# Nanobody replacements against an Omnitrophica replication protein

The target is a replication protein from an Omnitrophica bacterium.

Target sequence, possibly a single domain: MKKLSGIPVPFLFAMHDLRANPQVEDGYVQIANELMDAIISYPFKNSELKIVLTIIRKTYGWKKKKDRLSFSQISKLSRVSIRHTKRVIKNLVLDNVILKEKIANNNILGLNKDYYSWSLWKTLNPGDRIVTGKVSDSALQR

Starting nanobody, numbered sequentially like the target: EVQLVESGGGVVQPGGSLRLSCVASRIISDLLSVAWYRQTPGNQRDWLATINIYNVTNYADSVKGRFTVSRDNAKNTVYLQMNSLRPEDTALYYCRDLLNDYWGQGTLVTVSS

Structure prediction before any mutation:
Amino acid sequence: MKKLSGIPVPFLFAMHDLRANPQVEDGYVQIANELMDAIISYPFKNSELKIVLTIIRKTYGWKKKKDRLSFSQISKLSRVSIRHTKRVIKNLVLDNVILKEKIANNNILGLNKDYYSWSLWKTLNPGDRIVTGKVSDSALQR
Amino acid sequence: EVQLVESGGGVVQPGGSLRLSCVASRIISDLLSVAWYRQTPGNQRDWLATINIYNVTNYADSVKGRFTVSRDNAKNTVYLQMNSLRPEDTALYYCRDLLNDYWGQGTLVTVSS
């Protein structure tokens, strides 16, 4: 770090770095657009979306579909309290959005990519989701 | 690696019932989050039903009220009870371990007179 005119360089850079410019070359999360669109469409509460994004970051961000994740790790990264994090993950598992398995006393978590099976999915897109194949088949029957 | 085995398929008359089973080929894996799918020739596999680790079930509208998914943890087996079967239910039926993304080889269900 360099000093500039009697002002410590760390202080000067902090005042000059008042913008963000993220680059994919510094790292990225690779996720299918269709799955991202499903996440956008689903009626997550704020804390639920934070926790889903945290799980995605810790799985797809490392090119995995699942990983060992503790509730304390998720709580810290999502900025959701530990008690609320546990409740949210339970509800996301009940909704079939998050998959959970216990192996050798470790929680393995991952996003269920088959969003048709997410509990509220069919209430949001009943015609398109339910009927796309059926409507096409019915049209062929005409 | 862990494989799933479906069984219980066969030929049944319209209006009949059939119970499919899905079991891990190795006992050391628990079947926790499992879904059933079916496939007709020339089509994609369609999701039918899911059971999660809390035994909460969810169903596609096409089978709701006719099909029931359940689990017997003592036998590490997931079942699909199919009632009021129709010719349109004729398909190859698969179970899937959702977390590990494993599929079974399928069991054929034929509904015909």

All structures and binding effects described here are computed predictions, not measurements.

## Trial 1: p.Asp30Asn + p.Leu99Met

Relative to the starting design, p.Asp30Asn + p.Leu99Met is predicted to benefit binding and becomes the incumbent. In CDR3, binder Met99 keeps leucine's contacts with target Lys66, Leu99 and Glu101 and, in this model, trades Ile108 for Lys100. In CDR1, Asn30 grazes target Glu101, whereas aspartate had no lasting partner. Binder Tyr54 loses its packing against target Lys90. A more flexible side chain or less negative charge near Glu101 could explain the gain, but neither is isolated.

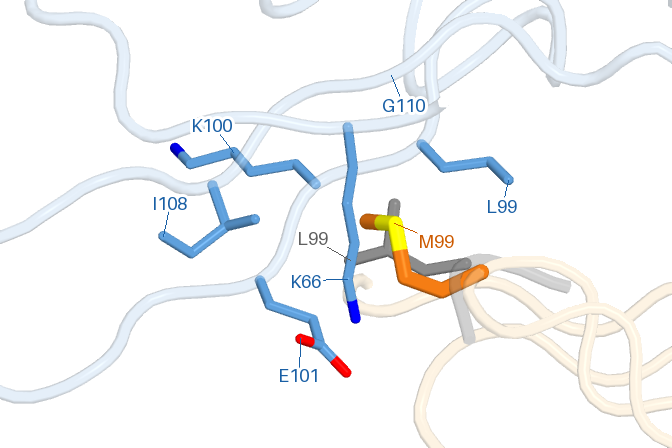
Binder p.Leu99Met is shown with the old side chain gray, the new one orange, and target residues including Lys66, Leu99, Lys100 and Glu101 blue. Only one of the repeated predictions is pictured each time, with dashes for its possible hydrogen bonds; only those that persist from model to model count as bonds in the text.

## Trial 2: p.Leu32Pro + p.Ser33Val + p.Val56Ala

Under p.Leu32Pro + p.Ser33Val + p.Val56Ala, predicted affinity goes up, and all three carry forward. In CDR1, Pro32 only brushes target Glu101, against which leucine rested, while Val33 extends serine's light contact with target Leu99 to Lys100 and Glu101. CDR2 position 56 still skims target Leu94.

Elsewhere, binder Thr50 gains packing and a hydrogen bond with target Asn96, and binder Asn52 settles against target Val93. Binder Asn58 loses its hydrogen bond to the target's Ser117 backbone, and binder Arg96 its salt bridge to target Asp114. These shifts suggest that the gain comes from reseating the loops.

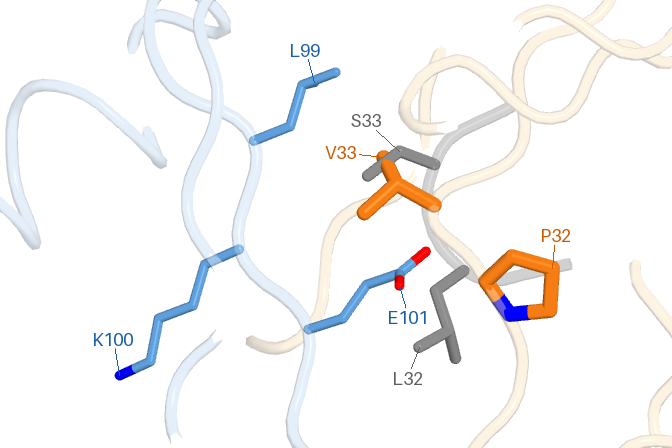
Binder p.Leu32Pro + p.Ser33Val appears beside target Leu99, Lys100 and Glu101.

## Trial 3: p.Ser29Arg + p.Tyr54Pro

With p.Ser29Arg + p.Tyr54Pro in the binder, predicted affinity roughly holds, and the incumbent stays. CDR1 Arg29 gives up serine's faint contacts with target Lys102 and Ile103. CDR2 Pro54 loses tyrosine's packing against target Lys90, Val93 and Leu94 and its hydrogen bond to Lys100, while binder Met99 leaves target Ile108.

New contacts may compensate: binder Asn30 and Asn52 hydrogen-bond to the target backbone at Lys102 and Ile98, respectively, and Asn52 also meets target Leu99.

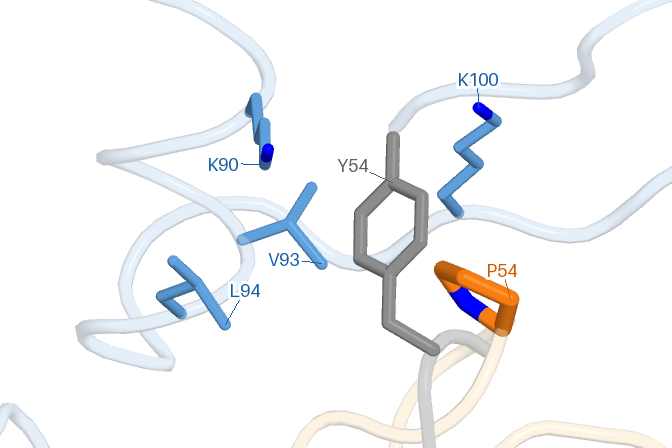
Binder p.Tyr54Pro appears with target Lys90, Val93, Leu94 and Lys100.

## Trial 4: p.Pro32Arg + p.Val33Asn + p.Met99Tyr

The binder receives p.Pro32Arg + p.Val33Asn + p.Met99Tyr, and the predicted outcome is a steep decline in binding. The variant cannot be placed reliably, so its contacts are unknown. In the incumbent, Pro32 and Val33 lie lightly against target Glu101, and Met99 nestles among target Lys66, Leu99 to Glu101, Ile108 and Leu109. Bulkier, more polar residues may fit this strand surface poorly.

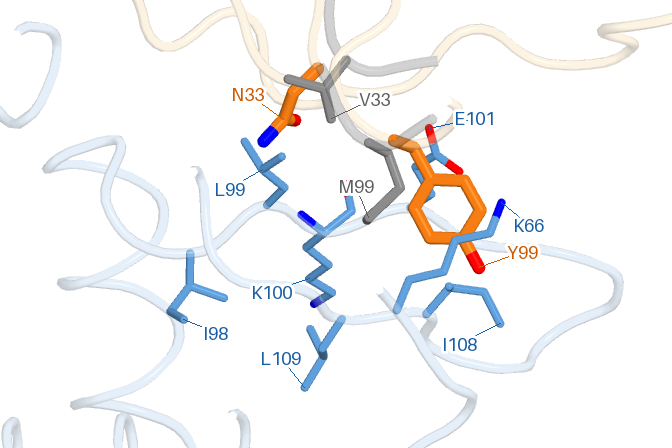
Binder p.Val33Asn + p.Met99Tyr is overlaid on the incumbent's pose near target Lys66, Leu99, Glu101 and Ile108.

## Trial 5: p.Asp97Lys

The verdict on p.Asp97Lys is greatly reduced predicted binding, with no dependable model of the complex. CDR3 Asp97 sits near target Glu101, also negative, so charge reversal looks attractive on paper. That pairing does not explain the result. Aspartate may support the loop's shape, or lysine may be too long here.

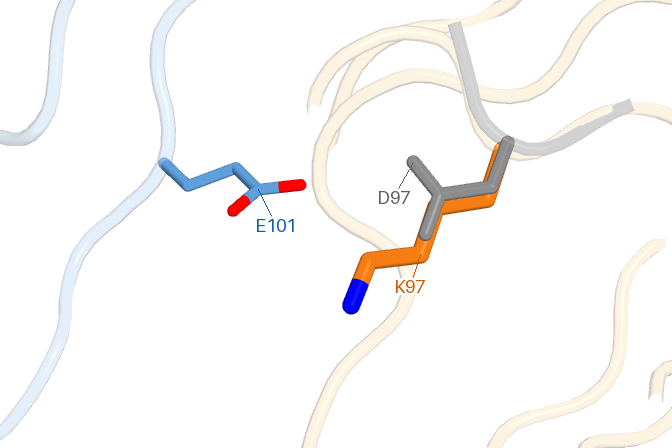
Binder p.Asp97Lys is overlaid on the incumbent's pose beside target Glu101.

## Trial 6: p.Ser29Asn + p.Pro32Glu + p.Leu98Phe

Relative to the incumbent, p.Ser29Asn + p.Pro32Glu + p.Leu98Phe is predicted to be highly detrimental to binding, and its placement is uncertain. Beforehand, binder Ser29 skims target Lys102 and Ile103, Pro32 grazes target Glu101, and CDR3 Leu98 rests on target Leu99. Glutamate could repel Glu101, or phenylalanine could crowd the leucine pairing; the trial cannot separate these.

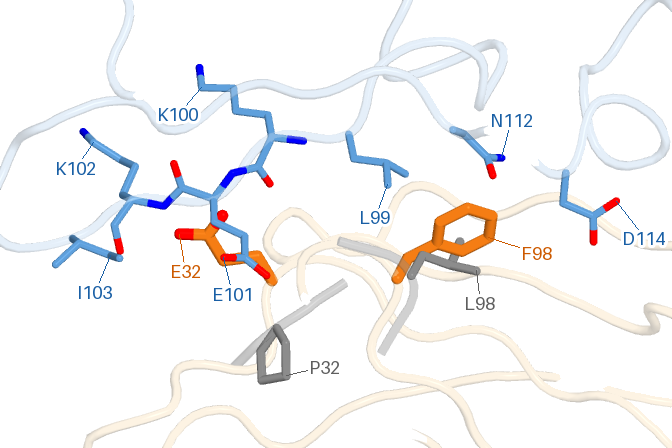
Binder p.Pro32Glu + p.Leu98Phe is superimposed on the incumbent's pose near target Leu99, Glu101, Asn112 and Asp114.

## Trial 7: p.Asn52Leu + p.Ile53Asp + p.Tyr54Met

Under p.Asn52Leu + p.Ile53Asp + p.Tyr54Met, modelled affinity drops sharply, and no convincing complex emerges. The incumbent's CDR2 spans a target helix and strand: Asn52 hydrogen-bonds to the backbone of target Val93, Tyr54 covers that helix, and Ile53 lies along target Lys100 to Lys102. Leucine's side chain cannot form that bond, and aspartate would replace nonpolar packing with a charge near Glu101. Either may contribute.

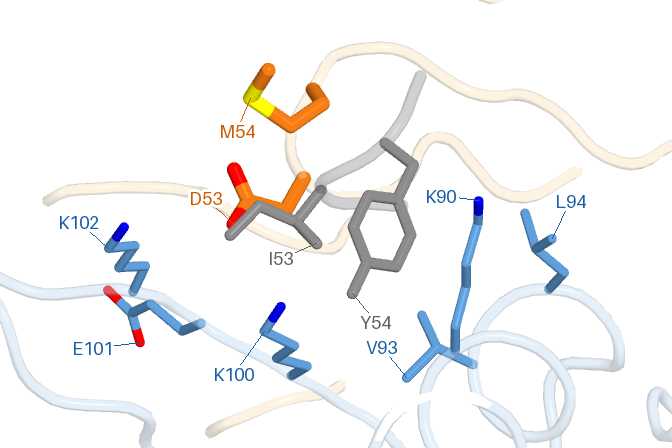
Binder p.Ile53Asp + p.Tyr54Met appears with target Lys90, Val93, Leu94 and Lys100 to Lys102.

## Trial 8: p.Val33Glu + p.Met99Phe

When p.Val33Glu + p.Met99Phe enters the binder, predicted affinity falls steeply, leaving the new contacts unresolved. Binder Val33 and Met99 both face target Leu99 to Glu101 in the incumbent. An acid could be repelled there, and a rigid ring may not follow the surface as methionine does.

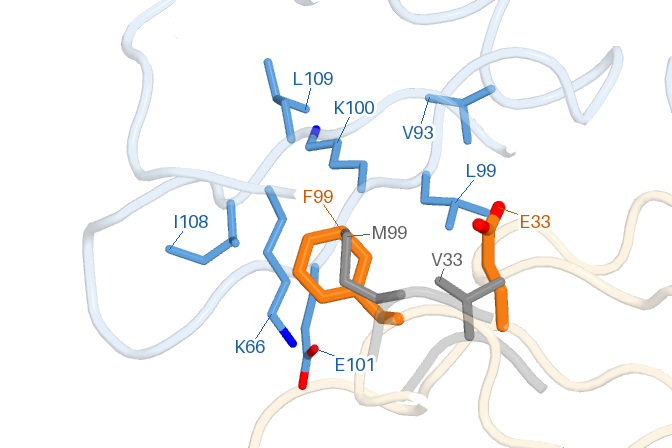
Binder p.Val33Glu + p.Met99Phe is drawn with target Lys66, Leu99, Glu101 and Ile108.

## Trial 9: p.Arg96Lys + p.Leu98Tyr

CDR3 takes p.Arg96Lys + p.Leu98Tyr, and the computed result is a large decline in binding, without a trustworthy bound arrangement. Lysine retains the positive charge that binder Arg96 holds near target Lys113, so it probably relieves no repulsion. Tyrosine adds bulk and a hydroxyl where binder Leu98 meets target Leu99, possibly spoiling a nonpolar fit.

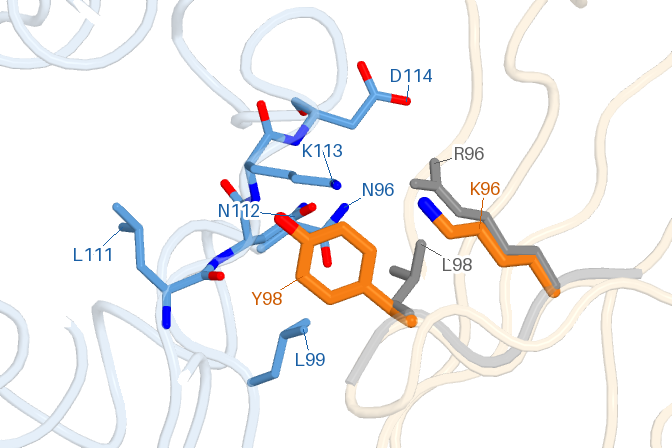
Binder p.Arg96Lys + p.Leu98Tyr is overlaid on the incumbent's pose near target Leu99, Lys113 and Asp114.

## Trial 10: p.Ile53Tyr + p.Tyr54Val + p.Asp101Thr

The prediction for p.Ile53Tyr + p.Tyr54Val + p.Asp101Thr is much weaker binding, with no reliable placement. Threonine cannot keep the salt bridges from CDR3 Asp101 to target Lys65 and Lys113. The CDR2 replacements also reshape the side chains facing target Lys100 to Lys102 and the Val93 helix, so lost charge and disturbed packing are both plausible causes.

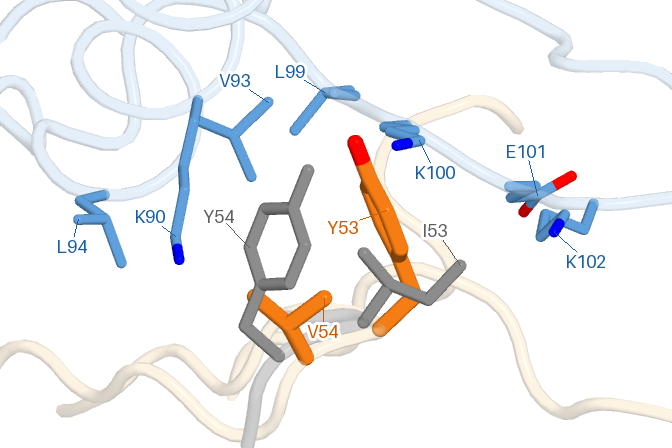
Binder p.Ile53Tyr + p.Tyr54Val is superimposed on the incumbent's pose near target Val93, Leu94 and Lys100 to Lys102.

## Trial 11: p.Thr57Ile

Relative to the incumbent, p.Thr57Ile is expected to benefit binding and is carried forward. Neither side chain at this CDR2 position consistently reaches the target, and binder Asn52 loses its hydrogen bond to the target's Val93 backbone. The contacts do not explain the gain; an effect on loop shape is possible.

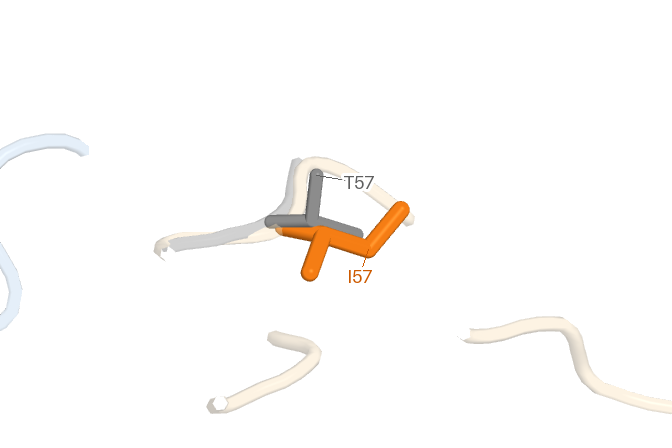
Binder p.Thr57Ile is shown with no target residue near enough to draw.

## Trial 12: p.Asn52Ser + p.Tyr54Trp + p.Arg96Ser

Under p.Asn52Ser + p.Tyr54Trp + p.Arg96Ser, predicted affinity goes far down. Binder Ser52 only brushes target Val93 and Lys100, whereas asparagine sat firmly against Val93. Trp54 keeps target Lys90 and Val93 but loses Leu94, and meets Lys100 without tyrosine's hydrogen bond. Ser96 removes a like charge near target Lys113 and finds no partner.

Binder Val33 loses its backbone hydrogen bond to target Glu101, Ile53 its packing there, and binder Asp101 its salt bridge to target Lys113. These losses apparently outweigh new packing of binder Ala56 against target Leu94 and a hydrogen bond from the Met99 backbone to target Lys66.

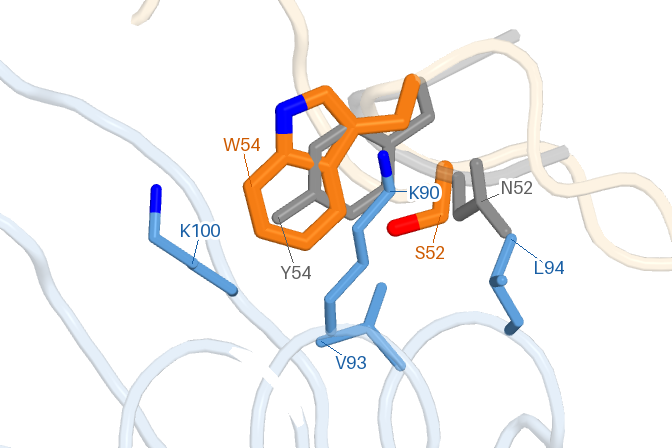
Binder p.Asn52Ser + p.Tyr54Trp appears with target Lys90, Val93, Leu94 and Lys100.

## Trial 13: p.Asn52Lys

With p.Asn52Lys in the binder, computed affinity falls heavily, and the bound geometry is uncertain. Binder Asn52 fits against target Val93. A long, positive side chain may be hard to accommodate there, particularly with target Lys100 nearby.

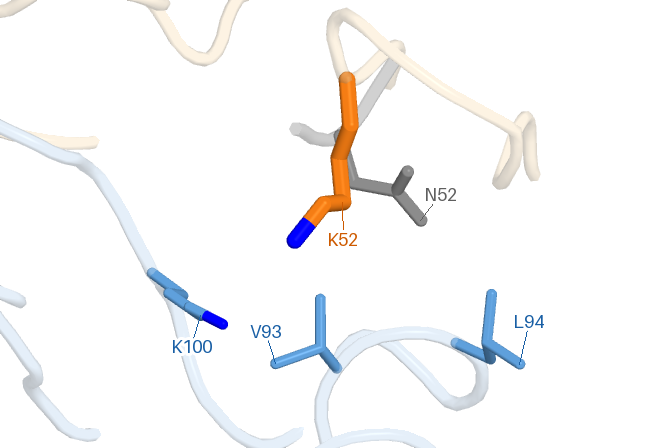
Binder p.Asn52Lys is overlaid on the incumbent's pose beside target Val93, Leu94 and Lys100.

## Trial 14: p.Asn30Glu + p.Asn58Tyr

The binder receives p.Asn30Glu + p.Asn58Tyr, and the modelled outcome is a large decline in binding. CDR2 Tyr58 keeps asparagine's hydrogen bond to the target's Leu94 backbone and leans on that residue, but loses packing with target Asn96 and a hydrogen bond to Ser119. Binder Glu30 grazes target Lys102 as asparagine did. The lost contacts may be responsible, though restoring negative charge at position 30 could also matter.

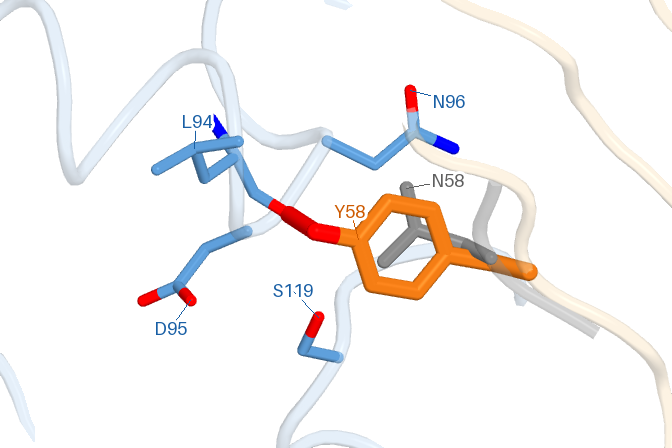
Binder p.Asn58Tyr is drawn with target Leu94, Asp95, Asn96 and Ser119.

## Trial 15: p.Ile53Arg + p.Asn58Ile

The verdict on p.Ile53Arg + p.Asn58Ile is severely reduced predicted binding, with no credible complex. Isoleucine's side chain cannot reproduce the hydrogen bonds from binder Asn58 to target Ser119 and the Leu94 backbone. Arginine would bring positive charge to where Ile53 meets target Lys100 and Lys102. Both are plausible liabilities.

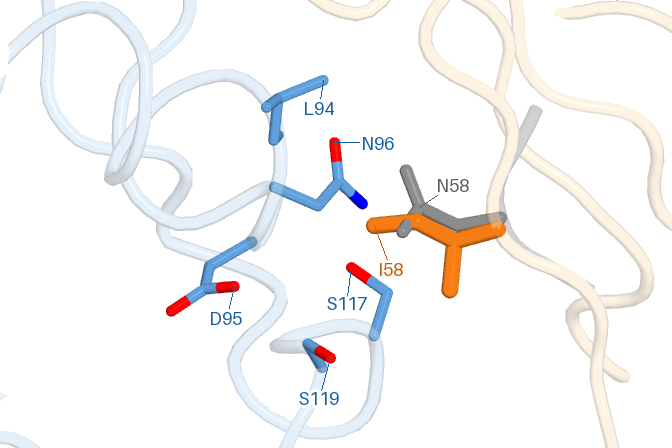
Binder p.Asn58Ile appears with target Leu94, Asn96, Ser117 and Ser119.

## The resulting design

The best design comes from trial 11 and carries p.Asp30Asn + p.Leu32Pro + p.Ser33Val + p.Val56Ala + p.Thr57Ile + p.Leu99Met. It is predicted to bind far better than the start, with a confidently modelled interface.

Final sequence: EVQLVESGGGVVQPGGSLRLSCVASRIISNLPVVAWYRQTPGNQRDWLATINIYNAINYADSVKGRFTVSRDNAKNTVYLQMNSLRPEDTALYYCRDLMNDYWGQGTLVTVSS

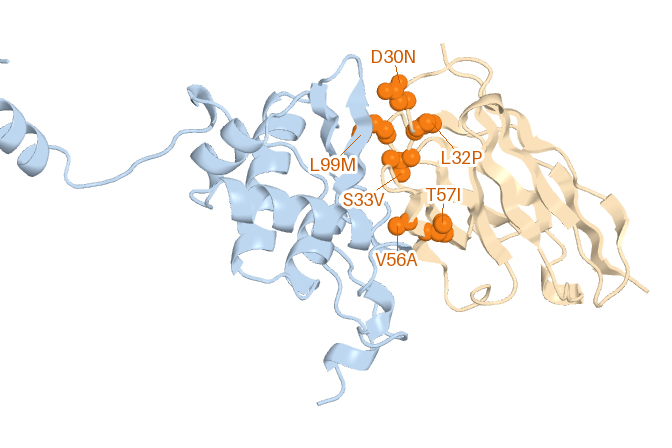
The final complex shows the target in pale blue and the binder in pale orange, with side chains that differ from the start as orange spheres.

## What this target wants from a binder

Along the target's Leu99 to Lys102 strand, the predictions favor nonpolar, nonaromatic side chains: binder Ile53, Leu98 and Met99, plus Val33, whose backbone hydrogen-bonds to target Glu101. Binder Tyr54 covers the neighboring helix, although one variant with proline there fares about as well.

Compact polar residues are favored around target Val93 to Asn96, namely binder Thr50, Asn52 and Asn58. The target's loops are met by hydrogen bonds from binder Tyr37 to Asp114 and binder Asn100 to Lys66, packing of binder Trp47 against Ser117, and a salt bridge from binder Asp101 to Lys113. None of these loop contacts is tested alone.

The predictions argue most directly against lysine at binder positions 52 and 97. With less certainty, because the replacements come in groups, they disfavor aromatic rings at 53, 98 and 99, charges at 30, 32, 33 and 53, and losing Asn58 or Asp101. Overall, they favor modest, uncharged replacements that preserve the strand packing and the polar contacts around it.